# A minibinder for a Hydnaceae CLASP N-terminal domain

The binder covered a largely helical surface near the C-terminal end of the target, a CLASP N-terminal domain-containing protein from Hydnaceae. This surface mixed basic side chains with nonpolar and uncharged polar ones. The structures and binding effects described here were all inferred by computation, not observed in experiments.

Target sequence: MPPAPIPERTTCETLAEWSQHVKNAMEVIDQPETEDNWDRMERSYLLLASVVRGGAYKLETDFVPGVRTIARPTNKAMASERTRLSGPAVELVSVIGARMGIKFEPLIPLYVPTILKLCTRSSKIYVSRAQACLKLFASHCRVPALVTLFKEAVTDKSQTLRISATDALHDFLSTSLRDGPPRMGKWVEDVEWIIKATARDATPETRKLSRRVFATYAQLWPERVNE

Starting binder, 83 residues: PRPGATGAERRRWKRVMDRPRAIIRLWQIWGPEAEEIIREQYELLFAAAAPEDEEDALEVLRAHPPLRRIFLATQRRFYRRNR

Folding the sequences together gives this model.
Amino acid sequence: MPPAPIPERTTCETLAEWSQHVKNAMEVIDQPETEDNWDRMERSYLLLASVVRGGAYKLETDFVPGVRTIARPTNKAMASERTRLSGPAVELVSVIGARMGIKFEPLIPLYVPTILKLCTRSSKIYVSRAQACLKLFASHCRVPALVTLFKEAVTDKSQTLRISATDALHDFLSTSLRDGPPRMGKWVEDVEWIIKATARDATPETRKLSRRVFATYAQLWPERVNE
Amino acid sequence: PRPGATGAERRRWKRVMDRPRAIIRLWQIWGPEAEEIIREQYELLFAAAAPEDEEDALEVLRAHPPLRRIFLATQRRFYRRNR
């Protein structure tokens, strides 16, 4: 029997509906990936993303336990050697992050480190998808915890990860010009540290992005520029 | 801004005085080679600012003809594209 097409949005209005979708997905995704099951895993991630778009994220605090439940298998799927499985898993995380916005903050340690690790892959497909996801977090989940991760990322041996983090930091600051920055704190000193570190980076693209980060930083906090 | 300024007054001052001055400073640091970056920064400002604030920001650039020219060209392109 051919499987039914998965719609862009699958209506999800109640905790019971969301919990059942999480349970059904876990029965498939919470097992080792094989030649025989990866396509069902792919469909599970496509369906979960459809359910999130269909309203599951609007359950707010009731949505969060299900997102925690799927974290381990989702991170494994994002790292899969099969691009057809990795892609839908990354897309699910992108949809969740974009829809939750700043409410995603407690979930950052569960998901965003894997996205950053994907930026170090040799395959451009993995890197491109991970970079797009990271930029969505930078603009939709603009919290200081991301800046801490960017600070670590710009010290990595991978030039692609350094580029990705600097580019995401620019989106973070650019969106902050439009919508206001997060509350002042030590993270602004971390931004300044990143600018200094990336300005002298060995990679020309990182240095090019560093200048854009500095230009946007200078507009946000002109009083801090002489520091 | 003036002592006792409201939050709205402080945000407007930032948009019309502080940010154009920050861009003047970028030009001083990098010179004409920064034209692409300056254009990009103006696009960010136009996406973030009200049109009436743009006239006041342009006055800050009165003594800086290259920046004023880039501002006006970018402004025309931005609003044509986003009409």

The binder initially met the target through helices 1 and 2. Every replacement was in the binder, and all residues numbered above 83 belong to the target. Each mutant was made from, and compared with, the baseline, meaning the best design up to that point.

## A to K at position 22, A to E at position 48

This mutant came out behind in the prediction. In helix 1, K22 kept alanine's contact with target A218 and also reached A215. In helix 2, E48 lost the packing against target R178, despite their opposite charges. The binder shifted, bringing W30 against target A199 but costing K14 its hydrogen bond to the L220 backbone.

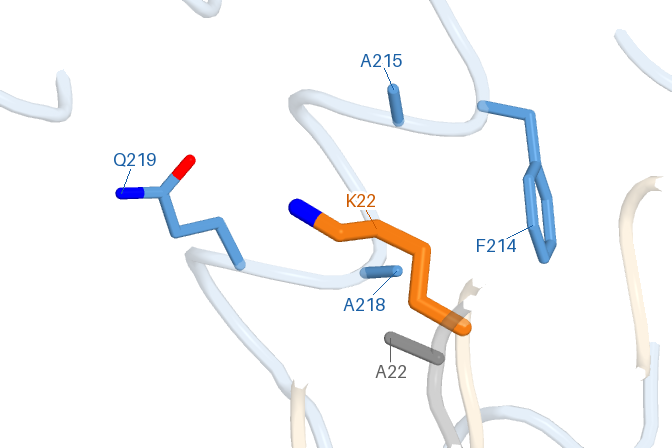
A to K at position 22 near target A215 and A218, with the old binder overlaid on the new pose (old side chain gray, new orange, target blue). Each close-up shows one of several predicted models, with close polar atoms joined by dashes; the description keeps to bonds found in a majority of the models.

## K to Y at position 14, W to F at position 30

Computed binding went down sharply, and no reliable pose emerged. Both positions lay in helix 1, where K14 had hydrogen-bonded to the target's L220 backbone and W30 had rested on R211 and F214. Phenylalanine's smaller ring may have covered that patch poorly, though losing the lysine could also have mattered.

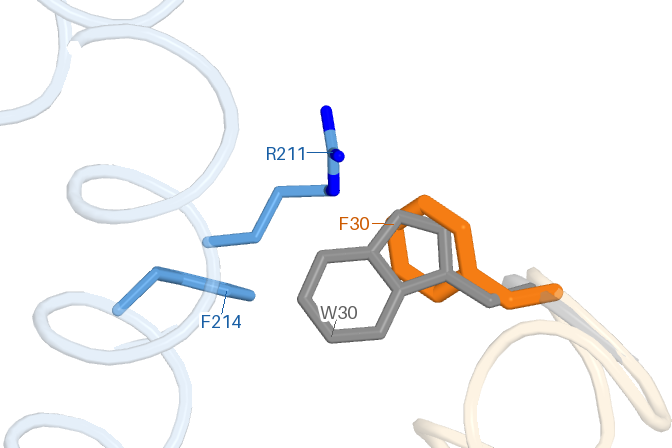
W to F at position 30 near target R211 and F214, overlaid on the earlier pose.

## Q to D at position 41, L to A at position 45

These helix 2 replacements came out far behind in the prediction, leaving the binder's placement uncertain. Q41 had hydrogen-bonded to target T216 and Q219, and L45 had leaned on Q219. Both new side chains were shorter and may have fallen short of those partners.

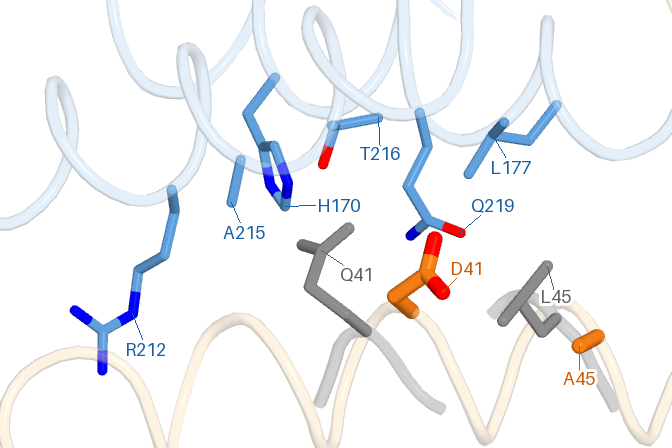
Q to D at position 41 and L to A at position 45 near target T216 and Q219, overlaid on the earlier pose.

## E to Q at position 36, L to S at position 45

Computed binding fell a long way, and the model could not settle on a pose. Glutamine lacked the charge behind E36's salt bridge to target R212, while serine offered little of leucine's nonpolar surface to Q219. Either loss could have been responsible.

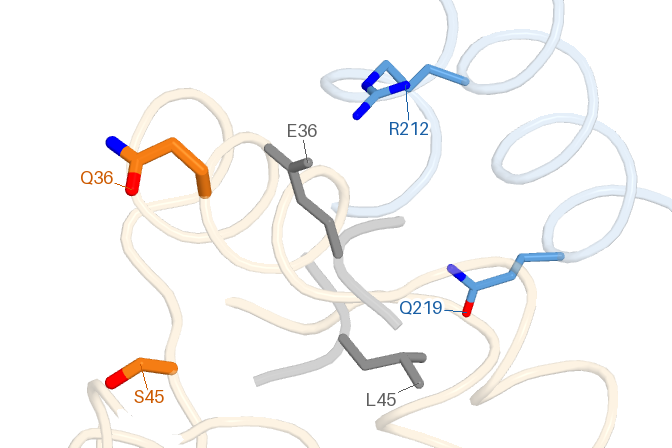
E to Q at position 36 and L to S at position 45 near target R212 and Q219, overlaid on the earlier pose.

## L to M at position 26, I to E at position 37

The mutant came out far ahead in the prediction and became the baseline. In helix 2, I37 had lain against target R212, whereas E37 packed on R211 and formed a salt bridge with it. In helix 1, M26 kept leucine's contact with target F214 but left A215.

The binder also shifted. R25 reached target F214 and W30 hydrogen-bonded to the A199 backbone, while K14, R19 and A22 lost contacts. A similar shift had accompanied the first mutant, so movement alone seemed an unlikely explanation. Placing an acid among basic residues was a plausible one, although methionine's share could not be separated.

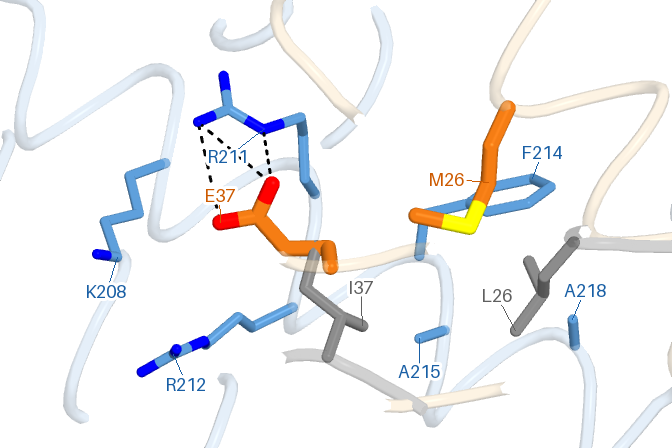
I to E at position 37 and L to M at position 26, with target K208, R211, R212 and F214.

## R to Y at position 19, E to D at position 36

Computed binding went down. Position 19 only grazed target Q219, whether it held arginine or tyrosine. E36 had formed salt bridges with target K208 and R212, but D36 made no lasting contact. Aspartate carries the same charge on a chain one carbon shorter, which suggested that reach mattered here.

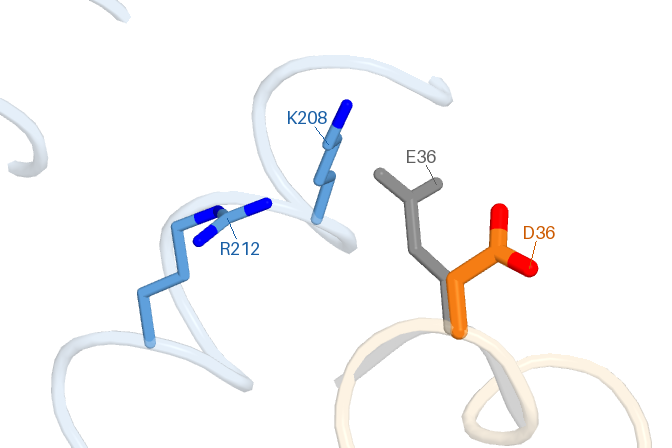
E to D at position 36, with target K208 and R212.

## A to G at position 34, E to F at position 36

The prediction put this pair behind the baseline. F36 merely brushed target R212 and could not supply glutamate's salt bridges to K208 and R212. G34 skimmed target R211 as alanine had, but glycine's flexibility may have weakened helix 2.

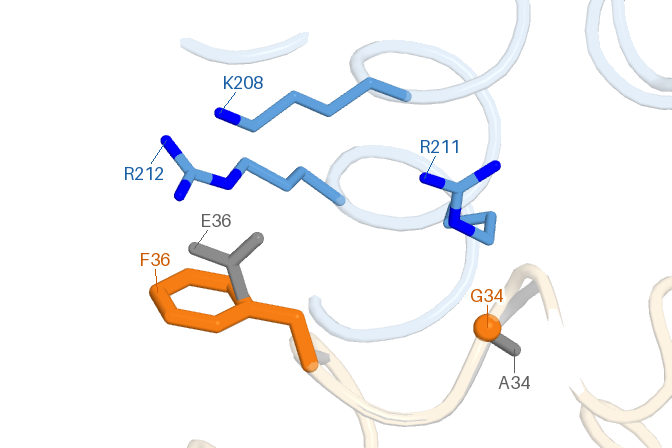
E to F at position 36 and A to G at position 34, with target K208, R211 and R212.

## D to V at position 18, A to G at position 22

Here computed binding declined. D18 had packed against target P222, whereas V18 met Q219. G22 kept alanine's faint contacts with target F214 and V225 but not with A218. Valine and glycine both favor helices less than alanine does, so the cost may have lain partly within helix 1.

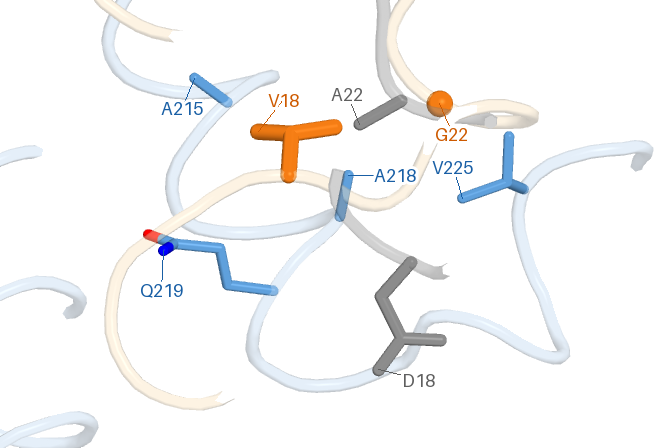
D to V at position 18 and A to G at position 22 near target A218, Q219 and V225, with the old binder overlaid on the new pose.

## E to D at position 33, E to R at position 40

This helix 2 mutant came out behind in the prediction. E33 had packed and formed salt bridges with target R207 and R211, while D33 retained only a hydrogen bond from its backbone to R211. R40 put a positive charge beside target R212, formerly glutamate's partner. Binder E36 and E37 also lost salt bridges, so the disruption appeared to spread along the helix, outweighing new contacts from helix 1.

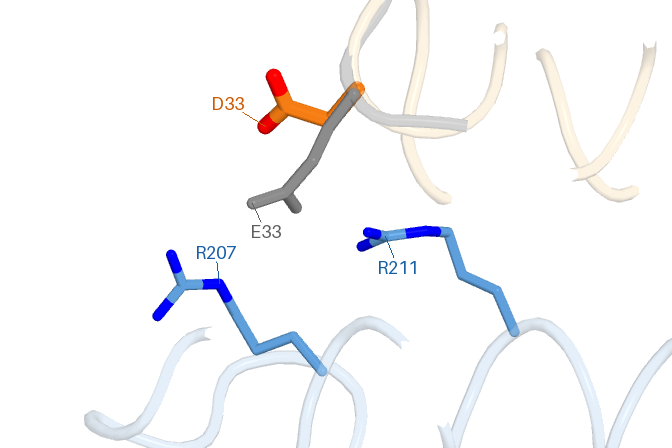
E to D at position 33, with target R207 and R211.

## E to Y at position 33, E to D at position 37

A large drop in computed binding followed, with no dependable pose. Tyrosine removed the charge that had paired with target R207 and R211, and aspartate shortened the other acid facing R211. Together they probably undermined the hold on these arginines.

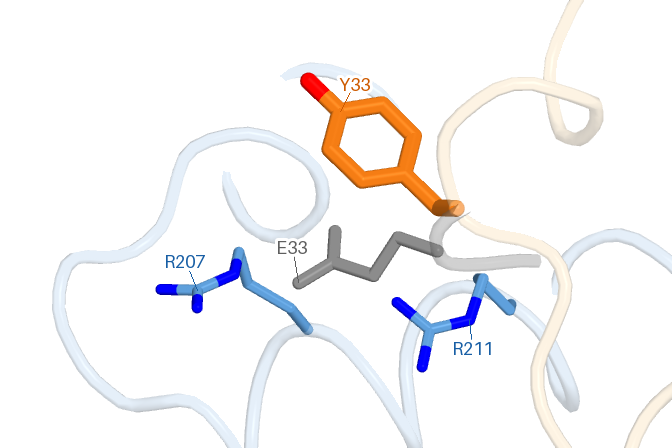
E to Y at position 33, with target R207 and R211.

## I to P at position 29, E to S at position 37

The pair fell far behind in the prediction, and no convincing complex was found. The backbone of I29 had hydrogen-bonded to target R200, and proline may have distorted that part of helix 1. Serine, small and neutral, could not reproduce E37's salt bridge to target R211.

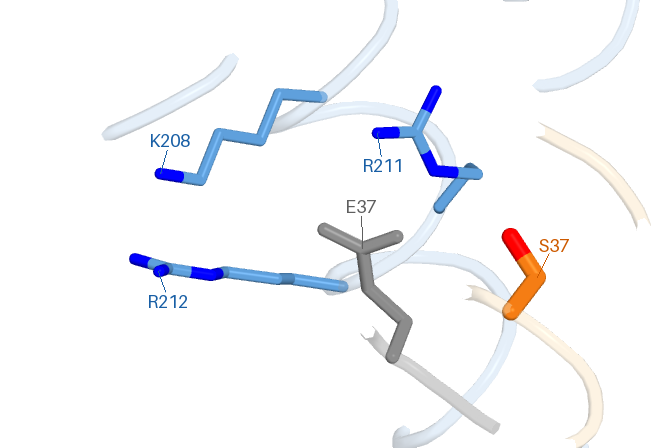
E to S at position 37, with target K208, R211 and R212.

## E to D at position 37, L to F at position 44

Computed binding went down. D37 still packed and formed a salt bridge with target R211, but neighboring E36 lost its pairing with K208 and R212. F44 gave up leucine's light touch on target Q219. Since aspartate at 37 allowed a pose here, the earlier collapse may have owed more to tyrosine at 33.

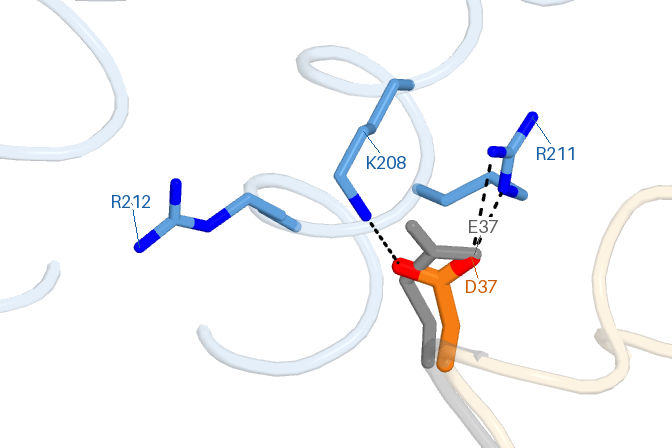
E to D at position 37, with target K208, R211 and R212.

## P to L at position 20, E to R at position 55

This mutant came out ahead in the prediction, and both replacements were carried forward. Neither position 20 in helix 1 nor position 55 in helix 3 held a steady contact with the target before or after, so contacts did not explain the gain. Removing proline may have steadied helix 1, but that replacement was not tested alone.

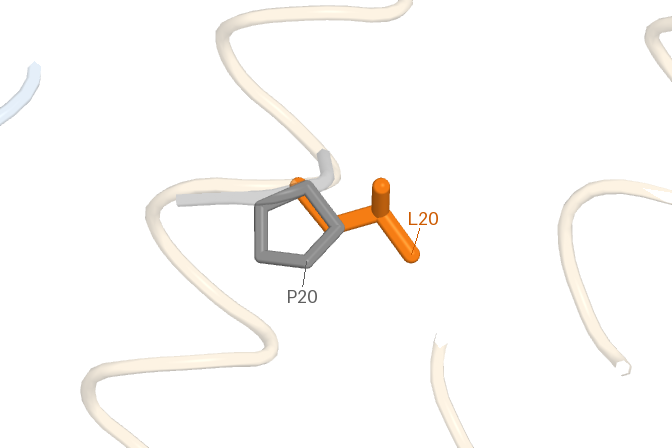
P to L at position 20, with no target residue near enough to draw.

## D to T at position 18, R to Q at position 19

Against the new baseline, computed binding decreased. T18 packed on target P222 just as aspartate had, and Q19 lost only arginine's marginal contact with Q219. Such small changes at the interface left the result largely unexplained.

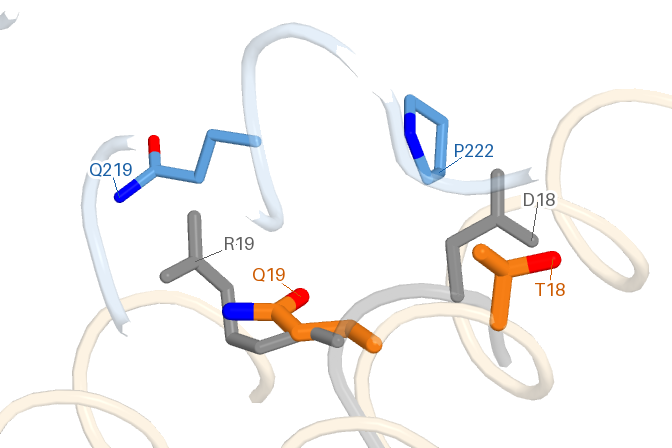
D to T at position 18 and R to Q at position 19, with target Q219 and P222.

## R to T at position 25, W to T at position 30

The prediction placed this mutant far behind. T25 still touched target F214 but lost arginine's packing on V225 and hydrogen bond to the N226 backbone. W30 had spanned target A199, S210, R211 and F214 and hydrogen-bonded to the A199 backbone, whereas T30 reached only R211. Threonine seemed too small for either role.

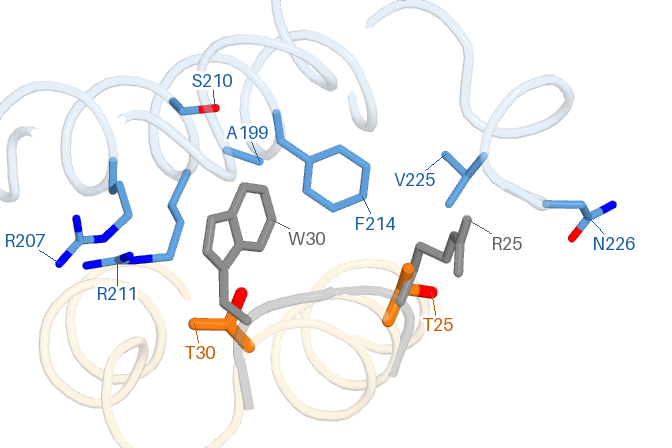
R to T at position 25 and W to T at position 30, with target A199, R211, F214, V225 and N226.

## W to Q at position 30, A to L at position 34

Computed binding went down steeply, without a trustworthy pose. Glutamine can donate a hydrogen bond but lacks the broad ring that had lain across target A199 and F214. Leucine may also have crowded the spot where A34 had just grazed target R211.

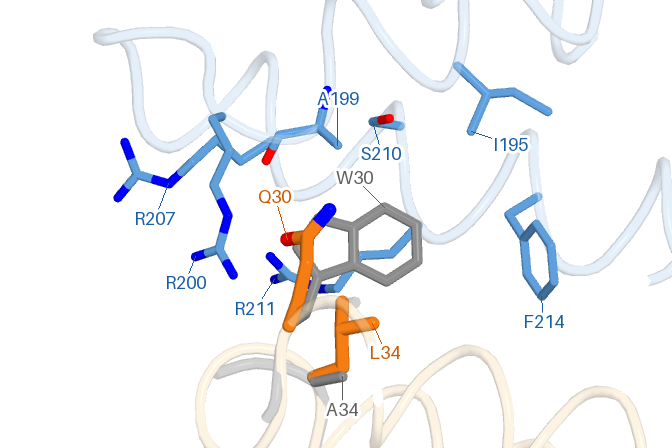
W to Q at position 30 and A to L at position 34 near target A199, R211 and F214, overlaid on the earlier pose.

## The resulting design

The best design combined P to L at position 20, L to M at position 26, I to E at position 37 and E to R at position 55. It came out far ahead of the start in the prediction, with a confidently modelled interface.

Final sequence: PRPGATGAERRRWKRVMDRLRAIIRMWQIWGPEAEEEIREQYELLFAAAAPEDERDALEVLRAHPPLRRIFLATQRRFYRRNR

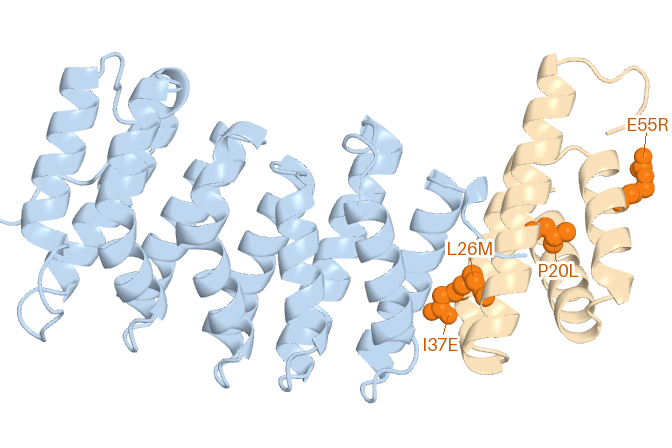
The final complex, with the target pale blue, the binder pale orange and side chains differing from the start as orange spheres.

## What the target wanted

The predictions favored a row of glutamates on binder helix 2 facing the target's basic patch. E33 paired with R207 and R211, E36 with K208, E37 with K208 and R211, and E40 with R212. On helix 1 they favored tryptophan at 30, lying across target A199, S210, R211 and F214. Long side chains at R25 and M26 also covered F214, with R25 extending to V225 and N226.

The predictions disfavored mutants that shortened, neutralized or reversed those acids, put a smaller residue at 30, or introduced glycine or proline into the contacting helices. Trimming L45 also accompanied large computed losses on the starting design. Because replacements always came in pairs, these preferences were inferred from recurring patterns and could not be assigned firmly to single residues.